Biochemist: What stands out at this site is a tryptophan on a helix of the target, the protein methyltransferase type 12 from Desulfurococcus (the sequence may be one domain of it). The binder is a 92-residue minibinder.
Target sequence: MEQECGEKTREIIEETAGFFRNIGRYRSTGWRNKWILKAARGRVLDLGAGPGFYLWDLKAYGRVDNVVLLDLIYDAEWFKPELDEETIIVKGDMLSPPFKASSFDTVLMLASLHHIPYRECRLLVLRNVAKLLRSGGILVLTVWSPLEFKMPLEKRGDGFMLSSRDGKRFYYFYTLDELLKDVGEAGFTILERRYFIENPGKPSLTRNILVVAEKQATFQG
Starting binder: SELEELLEELESALENVYEKGEESGNKIESIKIINFLAAAKLQVEELMENPDDPKKDEVVKAIREIISLAKKGGSSEEFKKVFRKIVRIRRR

Predicted complex (target, then binder):
């Protein structure tokens, strides 16, 4: 499955990563969702971390011991978030994360899972997260779930390539029910689920889904 | 109130840093500073929800340093140095 997903997703994932390597595409709005941070504790993995938007928020919460950031884009020469000695950055693929099983208390997948084409491959990512989490570990997951689009959509794989002047990137647009089903099938118990608006000035465009889930005690992978 | 005032100053600082980054083309530095300002804003919001926080005065002092840096046009390294004070306060 891991090798098969690597092969079948390669083109789409490489194109999407290419889009995010362009610094001009990163727009920090300054909006923070405090509830994302309330679940985080212990050793935290930010899986698909991008520019590390939540790094310093996480460090300021006393329940967080240290943070590991993983993203495919970390080979970009310009990309270097402000770090300290306790923060680890890893260039890597969430389909094949280079970490030992049961190494993390919390995994964050913020606005990243929706970039993986094909359900079996998204399930593989979620199962990888379950394997990486310690017993009782927590997954905090967000995906974009807009009510409108401002840019052209082109069908690709099981989702869409969104086009702009700066390139194309892939999205699979989850419904809440679909996301809860996939998270549950991957060995998690749902603790919280809701929609939220990232930018109140653009509610239809910036609607997202939040899921907070706990690794099931009997799940083996 | 004092905390509402700090929020307004941080929101103004965020807008200014974003605009300067777009004008100057130094988006990497702007993103780094925006992240610190946004993290500072969240600290103020946390204090508003927890009015009896015993560390409030220390955190507010550091937030005012962050706002002062924003007004002076401080570097991301200077923001990091001040924000590390907040991290140390919170971990005690």
């Amino acid at each position: 499955m891991e090798q098969e997903c690597g092969e079948k997703t390669r083109e789409i994932i490489e194109e999407t990563a290419g889009f995010f390597r362009n610094i001009g595409r990163y727009r920090s709005t300054g909006w923070r969702n405090k509830w994302i941070l309330k679940a985080a504790r212990g050793r935290v993995l930010d899986l698909g971390a991008g520019p590390g938007f939540y790094l310093w928020d996480l460090k300021a919460y006393g329940r967080v011991d240290n943070v590991v950031l993983l993203d495919l884009i970390y080979d970009a020469e310009w990309f270097k978030p402000e770090l300290d000695e306790e923060t680890i950055i890893v260039k890597g693929d969430m389909l094949s994360p280079p970490f030992k099983a049961s190494s993390f208390d919390t995994v964050l997948m913020l606005a990243s899972l929706h970039h993986i084409p094909y359900r079996e491959c998204r399930l593989l990512v979620l199962r990888n997260v379950a394997k990486l989490l310690r017993s009782g570990g927590i997954l905090v997951l967000t995906v974009w779930s807009p009510l409108e689009f401002k840019m052209p959509l082109e069908k690709r794989g099981d989702g869409f390539m969104l086009s702009s002047r700066d390139g194309k990137r892939f999205y699979y647009f989850y419904t809440l029910d679909e996301l809860l089903k996939d998270v549950g099938e991957a060995g998690f118990t749902i603790l919280e689920r809701r929609y939220f608006i990232e930018n109140p000035g653009k509610p239809s465009l910036t609607r997202n889904i939040l899921v907070v889930a706990e690794k099931q005690a009997t799940f083996q992978g | 109130s004092e905390l509402e005032e700090l929020l307004e100053e941080l929101e103004s600082a965020l807008e200014n840093v974003y605009e300067k980054g777009e004008e100057s083309g130094n988006k990497i530095e702007s993103i780094k500073i925006i992240n610190f300002l946004a993290a500072a804003k969240l600290q103020v919001e946390e204090l508003m929800e927890n009015p009896d926080d015993p560390k409030k005065d220390e955190v507010v002092k550091a937030i005012r340093e962050i706002i002062s840096l924003a007004k002076k046009g401080g570097s991301s390294e200077e923001f990091k140095k001040v924000f590390r004070k907040i991290v140390r306060i919170r971990r005690r």
The tryptophan is W56. What does the binder put against it, and what surrounds it?

Structural biologist: In the starting model, binder residues F36 on helix 2 and K80, F83, R84 and V87 on helix 4 all pack on target W56. Around it the target is charged: acidic E82 faces binder K32 and K80, while basic R27 and K34 pair with binder E22 and E49. Everything here, structures and binding effects alike, is computed; nothing has been measured.

Biochemist: Start at the edge, on helix 1. Binder Y18 sits near target R27 and S28 with only slight contact. What does Y18K do?

Structural biologist: This mutant is a poorer predicted binder, so the starting design stays the incumbent. The K18 side chain hydrogen-bonds to the backbone of target T29 and packs there, but binder S76, far away on helix 4, loses its contacts with E82. Losing the aromatic ring beside R27 may be part of the cost.

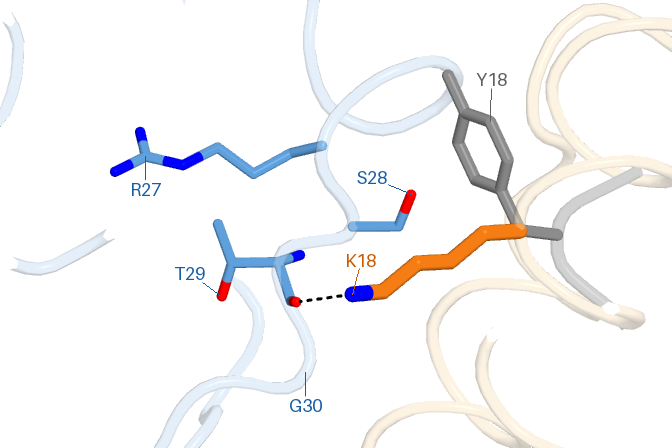
Y18K on the binder, with target residues R27, S28, T29 and G30; the old side chain is gray, the new one orange and the target blue. The close-ups each come from a single predicted structure, whose polar contacts are dashed; only those that persist from model to model count as bonds in the text.

Biochemist: Next, three substitutions together: L42I, V87K and R90H. L42 packs on target K34 and L37, V87 on W56, K59 and A60, and R90 grazes A60 and G62.

Structural biologist: Predicted binding is much weaker, and the incumbent stands. The model gives no reliable placement for these side chains, so there are no new contacts to interpret. V87K puts a charge where a nonpolar side chain met W56 and A60, which may hurt, but the trio can't show which substitution matters.

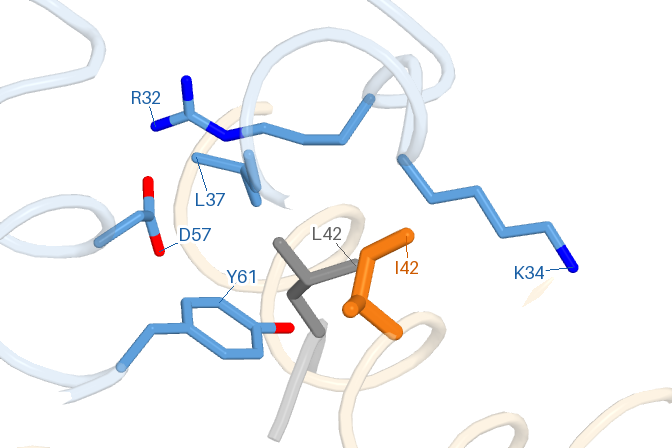
L42I on the binder, with target residues R32, K34, L37, D57 and Y61.

Biochemist: Position 42 again, now as L42M, with E77D and R90F. Binder E77 lies close to target E82, negative beside negative.

Structural biologist: This one is computed to be strongly unfavorable, and the incumbent is unchanged. Again the pose is too uncertain to read. E77D keeps the negative charge near E82, so it offers no obvious relief there, but the contacts don't explain the size of the drop.

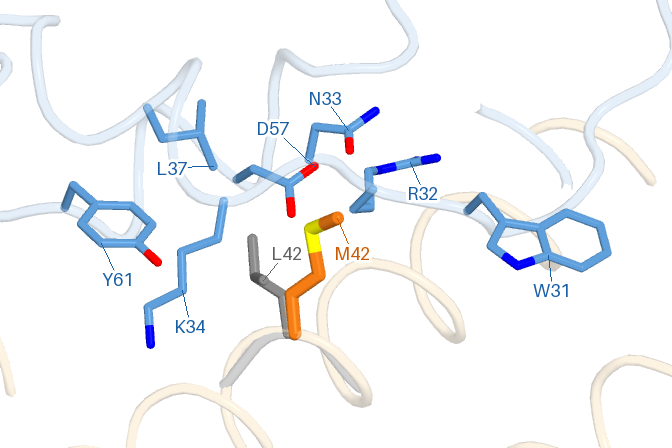
L42M laid onto the earlier design's pose, with target residues W31, R32, N33, K34, L37, D57 and Y61.

Biochemist: Now a single substitution in the middle of helix 2: N35K. The asparagine packs on target F53.

Structural biologist: N35K is a better predicted binder and becomes the incumbent. The K35 side chain keeps F53, adds P51, hydrogen-bonds to the P51 backbone and forms a salt bridge with E82. Nearby, binder A39 now packs on W56 and D57. Binder K32 and S76 give up contacts with E82, so there is a trade, but a positive charge facing that acid probably helps.

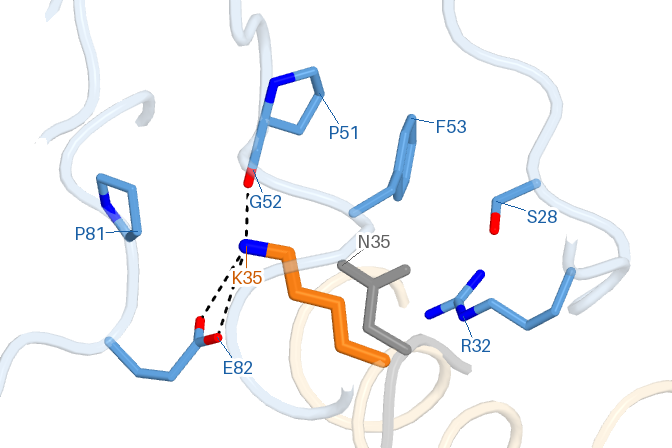
N35K on the binder, with target residues S28, R32, P51, G52, F53, P81 and E82.

Biochemist: With K35 in place, take R90I alone. R90 only grazes target A60.

Structural biologist: It is a far poorer predicted binder, so the N35K design remains the incumbent. Oddly, I90 packs on A60 more fully than the arginine did. Elsewhere, binder I28 leaves I23, and L42 trades L37 for R32. Those shifts are modest, and the contacts don't really account for so large a loss.

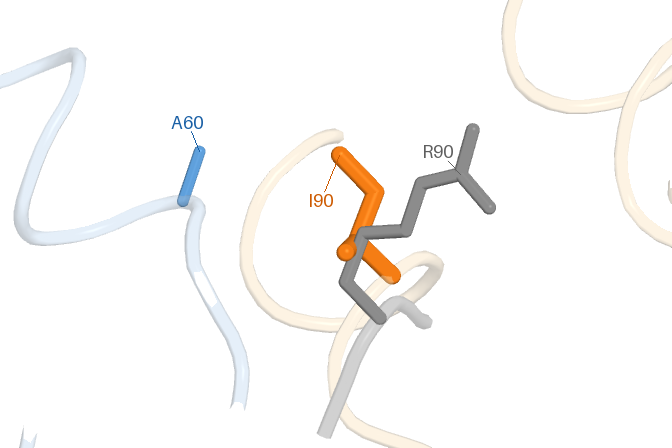
R90I on the binder, with target residue A60.

Biochemist: Then three changes along helix 2: I34H, K35Y and A38L. I34 packs on target S28, and A38 on G30 and R32.

Structural biologist: The combination is computed to be highly unfavorable and is not carried forward. H34 hydrogen-bonds to the S28 backbone, and L38 touches the same residues as the alanine. Y35 still packs on P51 and F53 but loses both the hydrogen bond to the P51 backbone and the salt bridge with E82. Tyrosine has no positive charge to offer that acid, a plausible part of the loss, though the three changes aren't separated.

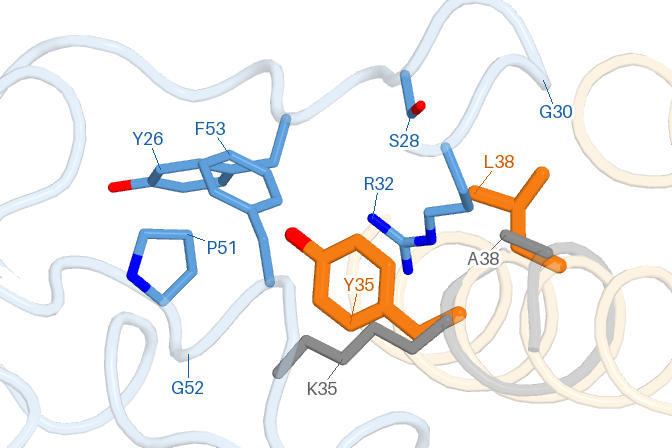
K35Y and A38L on the binder, with target residues Y26, S28, G30, R32, P51, G52 and F53.

Biochemist: L42M returns, this time with E46L and V87I. E46 hydrogen-bonds to target Y61, and V87 packs on K59 and A60.

Structural biologist: Predicted binding is stronger, and this mutant is the new incumbent. M42 holds K34 and L37 and reaches R32, though it leaves D57. I87 keeps K59 and A60 and adds W56, while L46 has no steady contact in place of the old hydrogen bond. On helix 1, binder E15 gains a salt bridge with R27, and the Y18 backbone hydrogen-bonds to Y26. The longer nonpolar side chain at 87 may suit W56, but the gain belongs to the set.

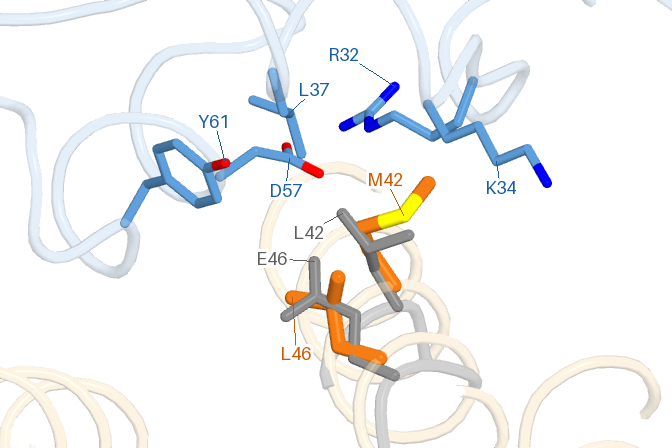
L42M and E46L on the binder, with target residues R32, K34, L37, D57 and Y61.

Biochemist: Could more aromatic surface at 87 go further? The next mutant has I87W, with Y18E and F36M.

Structural biologist: It is a much poorer predicted binder, and the incumbent holds. W87 touches only K59, losing W56 and A60. M36 still packs on W56. E18 merely brushes T29, whereas Y18 packed on Y26 and R27 and hydrogen-bonded to backbone there. Tryptophan may simply be too bulky at 87, but the other two changes cloud that reading.

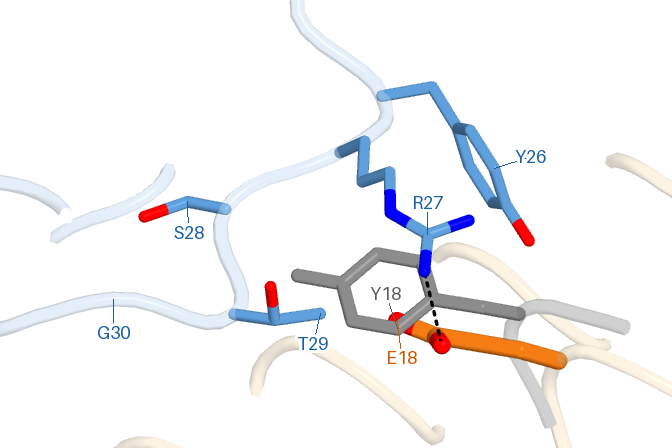
Y18E on the binder, with target residues Y26, R27, S28, T29 and G30.

Biochemist: Back to helix 2 with I34L, K35R and A39K. In the incumbent, I34 packs on target Y26 and T29, K35 on F53, and A39 on W56 and D57.

Structural biologist: Predicted binding is far weaker, so nothing changes in the incumbent. The model cannot settle on a pose, and the new contacts are unknown. K35R preserves the positive charge, so charge loss at 35 isn't the explanation. A39K swaps a small side chain for a long charged one beside W56, which may be harmful.

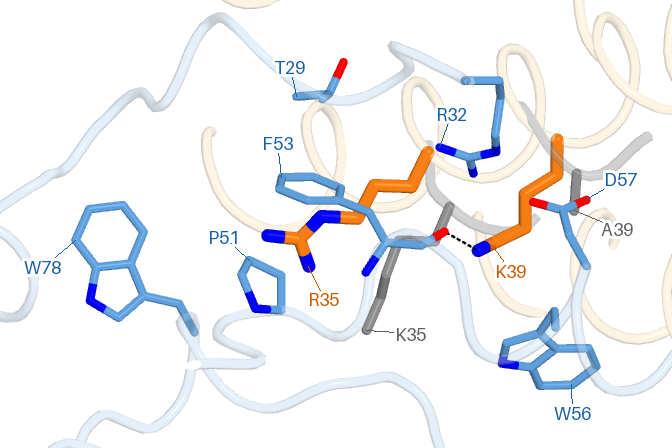
K35R and A39K on the binder, with target residues T29, R32, P51, F53, W56, D57 and W78.

Biochemist: What about adding polar groups? G21V, F36Y and A38Q go in together; G21 sits just beside target Y26.

Structural biologist: That set is computed to be strongly unfavorable, and the incumbent survives. Taken alone, Y36 looks good: it keeps W56 and gains hydrogen bonds to W56 and E82. Q38 exchanges G30 for T29, and V21 finds no steady contact. On helix 1, however, the E15 salt bridge with R27 and Y18's backbone hydrogen bond to Y26 disappear. Those losses fit the result, but which substitution causes them is unclear.

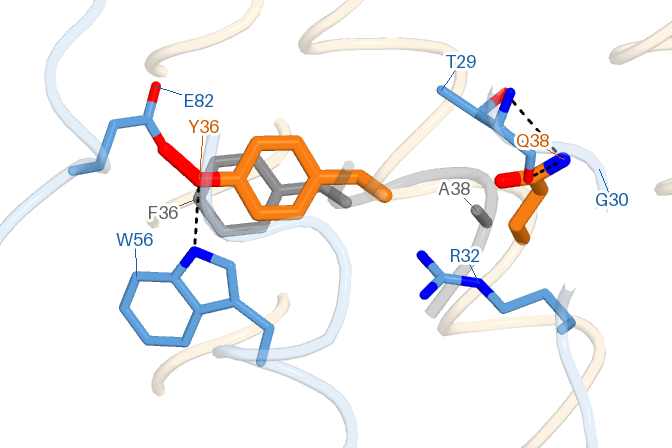
A38Q and F36Y on the binder, with target residues T29, G30, R32, W56 and E82.

Biochemist: Positions 34 and 39 come up again: I34L and A39N, plus R91K. Binder R91 has a salt bridge with target E86.

Structural biologist: This mutant is a far poorer predicted binder, and the incumbent is kept. No dependable pose emerges. R91K retains the positive charge opposite E86, while A39N places a larger, polar side chain against W56. That may count against it, yet the trio leaves the cause open.

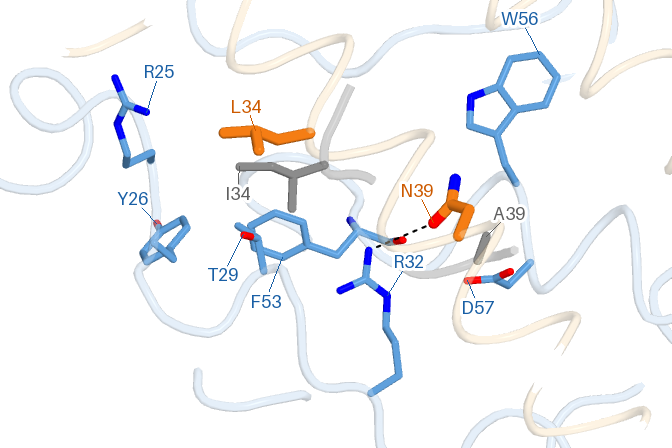
A39N and I34L on the binder, with target residues R25, Y26, T29, R32, F53, W56 and D57.

Biochemist: Now E22Y, K35Q and I86V. E22 packs on target Y26 and pairs with R27; I86 only skims A60.

Structural biologist: Predicted binding is weaker, though not drastically so, and the incumbent stays. Q35 keeps its hydrogen bond to the P51 backbone and its packing on F53. Y22 loses all steady contact, and the E15 salt bridge with R27 goes too. Removing a negative charge that faces R27 is a reasonable suspect, unproven in this company.

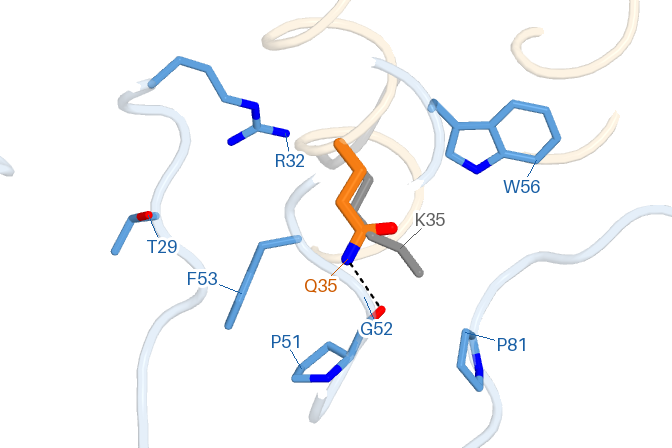
K35Q on the binder, with target residues T29, R32, P51, G52, F53, W56 and P81.

Biochemist: The next set keeps every charge: E22D, K32R and K41R. K32 grazes target E82, and K41 touches nothing steadily.

Structural biologist: It is a better predicted binder and takes over as the incumbent. D22 gives up packing on Y26 but retains the salt bridge with R27. R32 packs on E82, and the R41 side chain hydrogen-bonds to the G30 backbone. Arginine's larger side chain may help at 32 and 41, but the three substitutions share the credit.

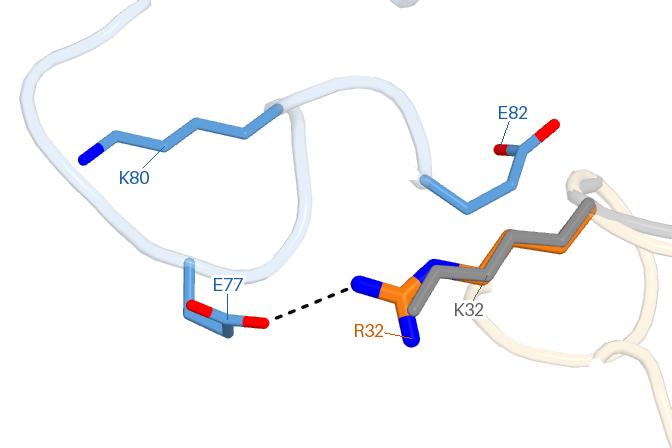
K32R on the binder, with target residues E77, K80 and E82.

Biochemist: Position 39 gets a test by itself: A39L, a bigger nonpolar side chain facing W56 and D57.

Structural biologist: A39L is computed to be highly unfavorable, so the incumbent remains. L39 keeps W56 and D57 and even adds R32. But on helix 1 the E15 salt bridge with R27 vanishes, as do the backbone hydrogen bonds from V17 and Y18 to Y26. The extra bulk may disturb how the binder sits.

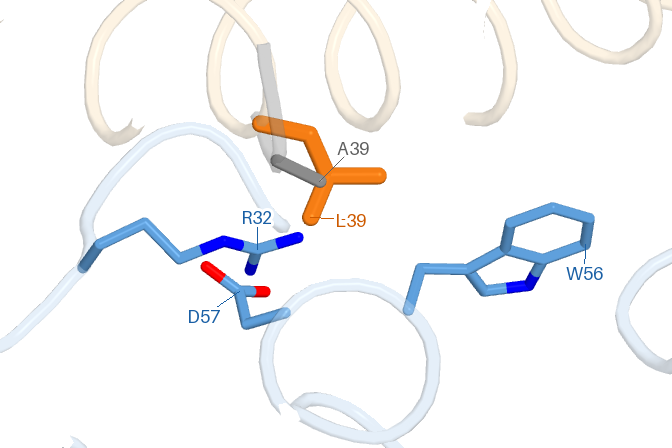
A39L on the binder, with target residues R32, W56 and D57.

Biochemist: And G21Q, R32S and M42I together?

Structural biologist: Much weaker predicted binding; the incumbent is retained. Q21 packs on R25 and Y26 and hydrogen-bonds to the Y26 backbone, and S32 hydrogen-bonds to E82. I42, though, keeps only R32, losing K34 and L37, and the backbone hydrogen bonds from V17 and Y18 to Y26 are gone. Serine also lacks the positive charge that suits E82. No single cause can be isolated.

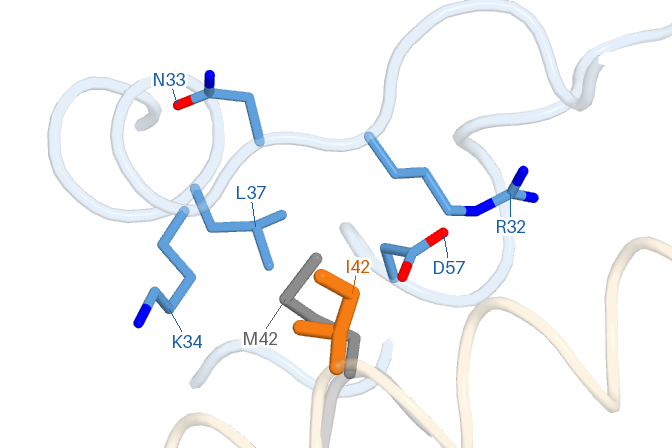
M42I on the binder, with target residues R32, N33, K34, L37 and D57.

Biochemist: Finally, F83N on helix 4. F83 packs on target W56 and A60.

Structural biologist: It is a far poorer predicted binder, and the incumbent is untouched. N83 makes no steady contact, and helix 1 loses the D22 salt bridge with R27 and the backbone hydrogen bonds to Y26. A small polar side chain is probably a poor substitute for an aromatic ring against tryptophan.

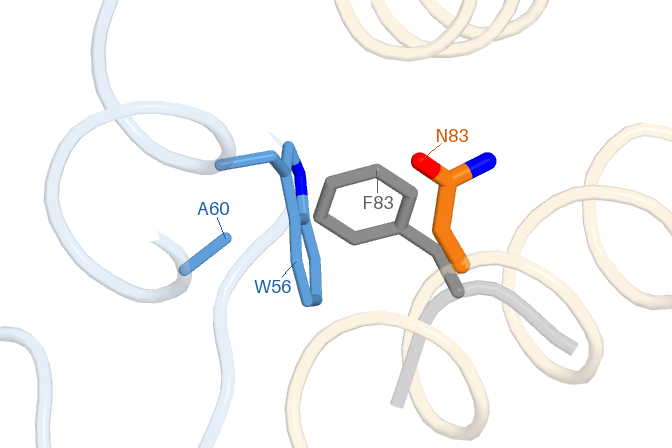
F83N on the binder, with target residues W56 and A60.

Biochemist: So which design ends up on top?

Structural biologist: The incumbent from the E22D, K32R and K41R mutant, which also carries N35K, L42M, E46L and V87I. It is a far better predicted binder than the starting design.
Final binder: SELEELLEELESALENVYEKGDESGNKIESIRIIKFLAAARMQVELLMENPDDPKKDEVVKAIREIISLAKKGGSSEEFKKVFRKIIRIRRR

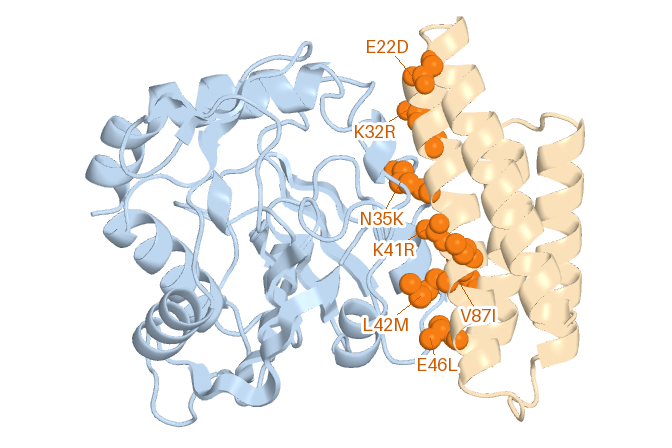
The whole final complex, target pale blue and binder pale orange, with side chains that differ from the start as orange spheres.

Biochemist: What does this target want from a binder?

Structural biologist: The predictions favor a nonpolar grip on W56, with charges matched around it. F83 should stay aromatic; asparagine alone is very costly. A39 should stay small: leucine alone fails badly, and lysine and asparagine fail in company. At 87, isoleucine appears in a favorable set, while lysine and tryptophan appear in poor ones.

Biochemist: And the charged rim?

Structural biologist: Lysine at 35 has the clearest support, improving the prediction by itself near E82 and P51. Tyrosine, arginine and glutamine there all come in poorer sets, so positive charge alone may not be enough. An acid at 22 suits R27, and arginine at 32 suits E82, both with less certainty. Keep Y18, since lysine alone is worse, and R90, since isoleucine alone is much worse for reasons the contacts don't reveal.

Biochemist: What deserves caution?

Structural biologist: Methionine at 42 sits in one poor set and one good one, so its value depends on its partners; isoleucine there appears only in poor sets. Changes at 34 and 38 also appear only in poor sets. Above all, avoid judging a substitution by its local contacts: A39L and R90I both gain some, yet are far poorer predicted binders.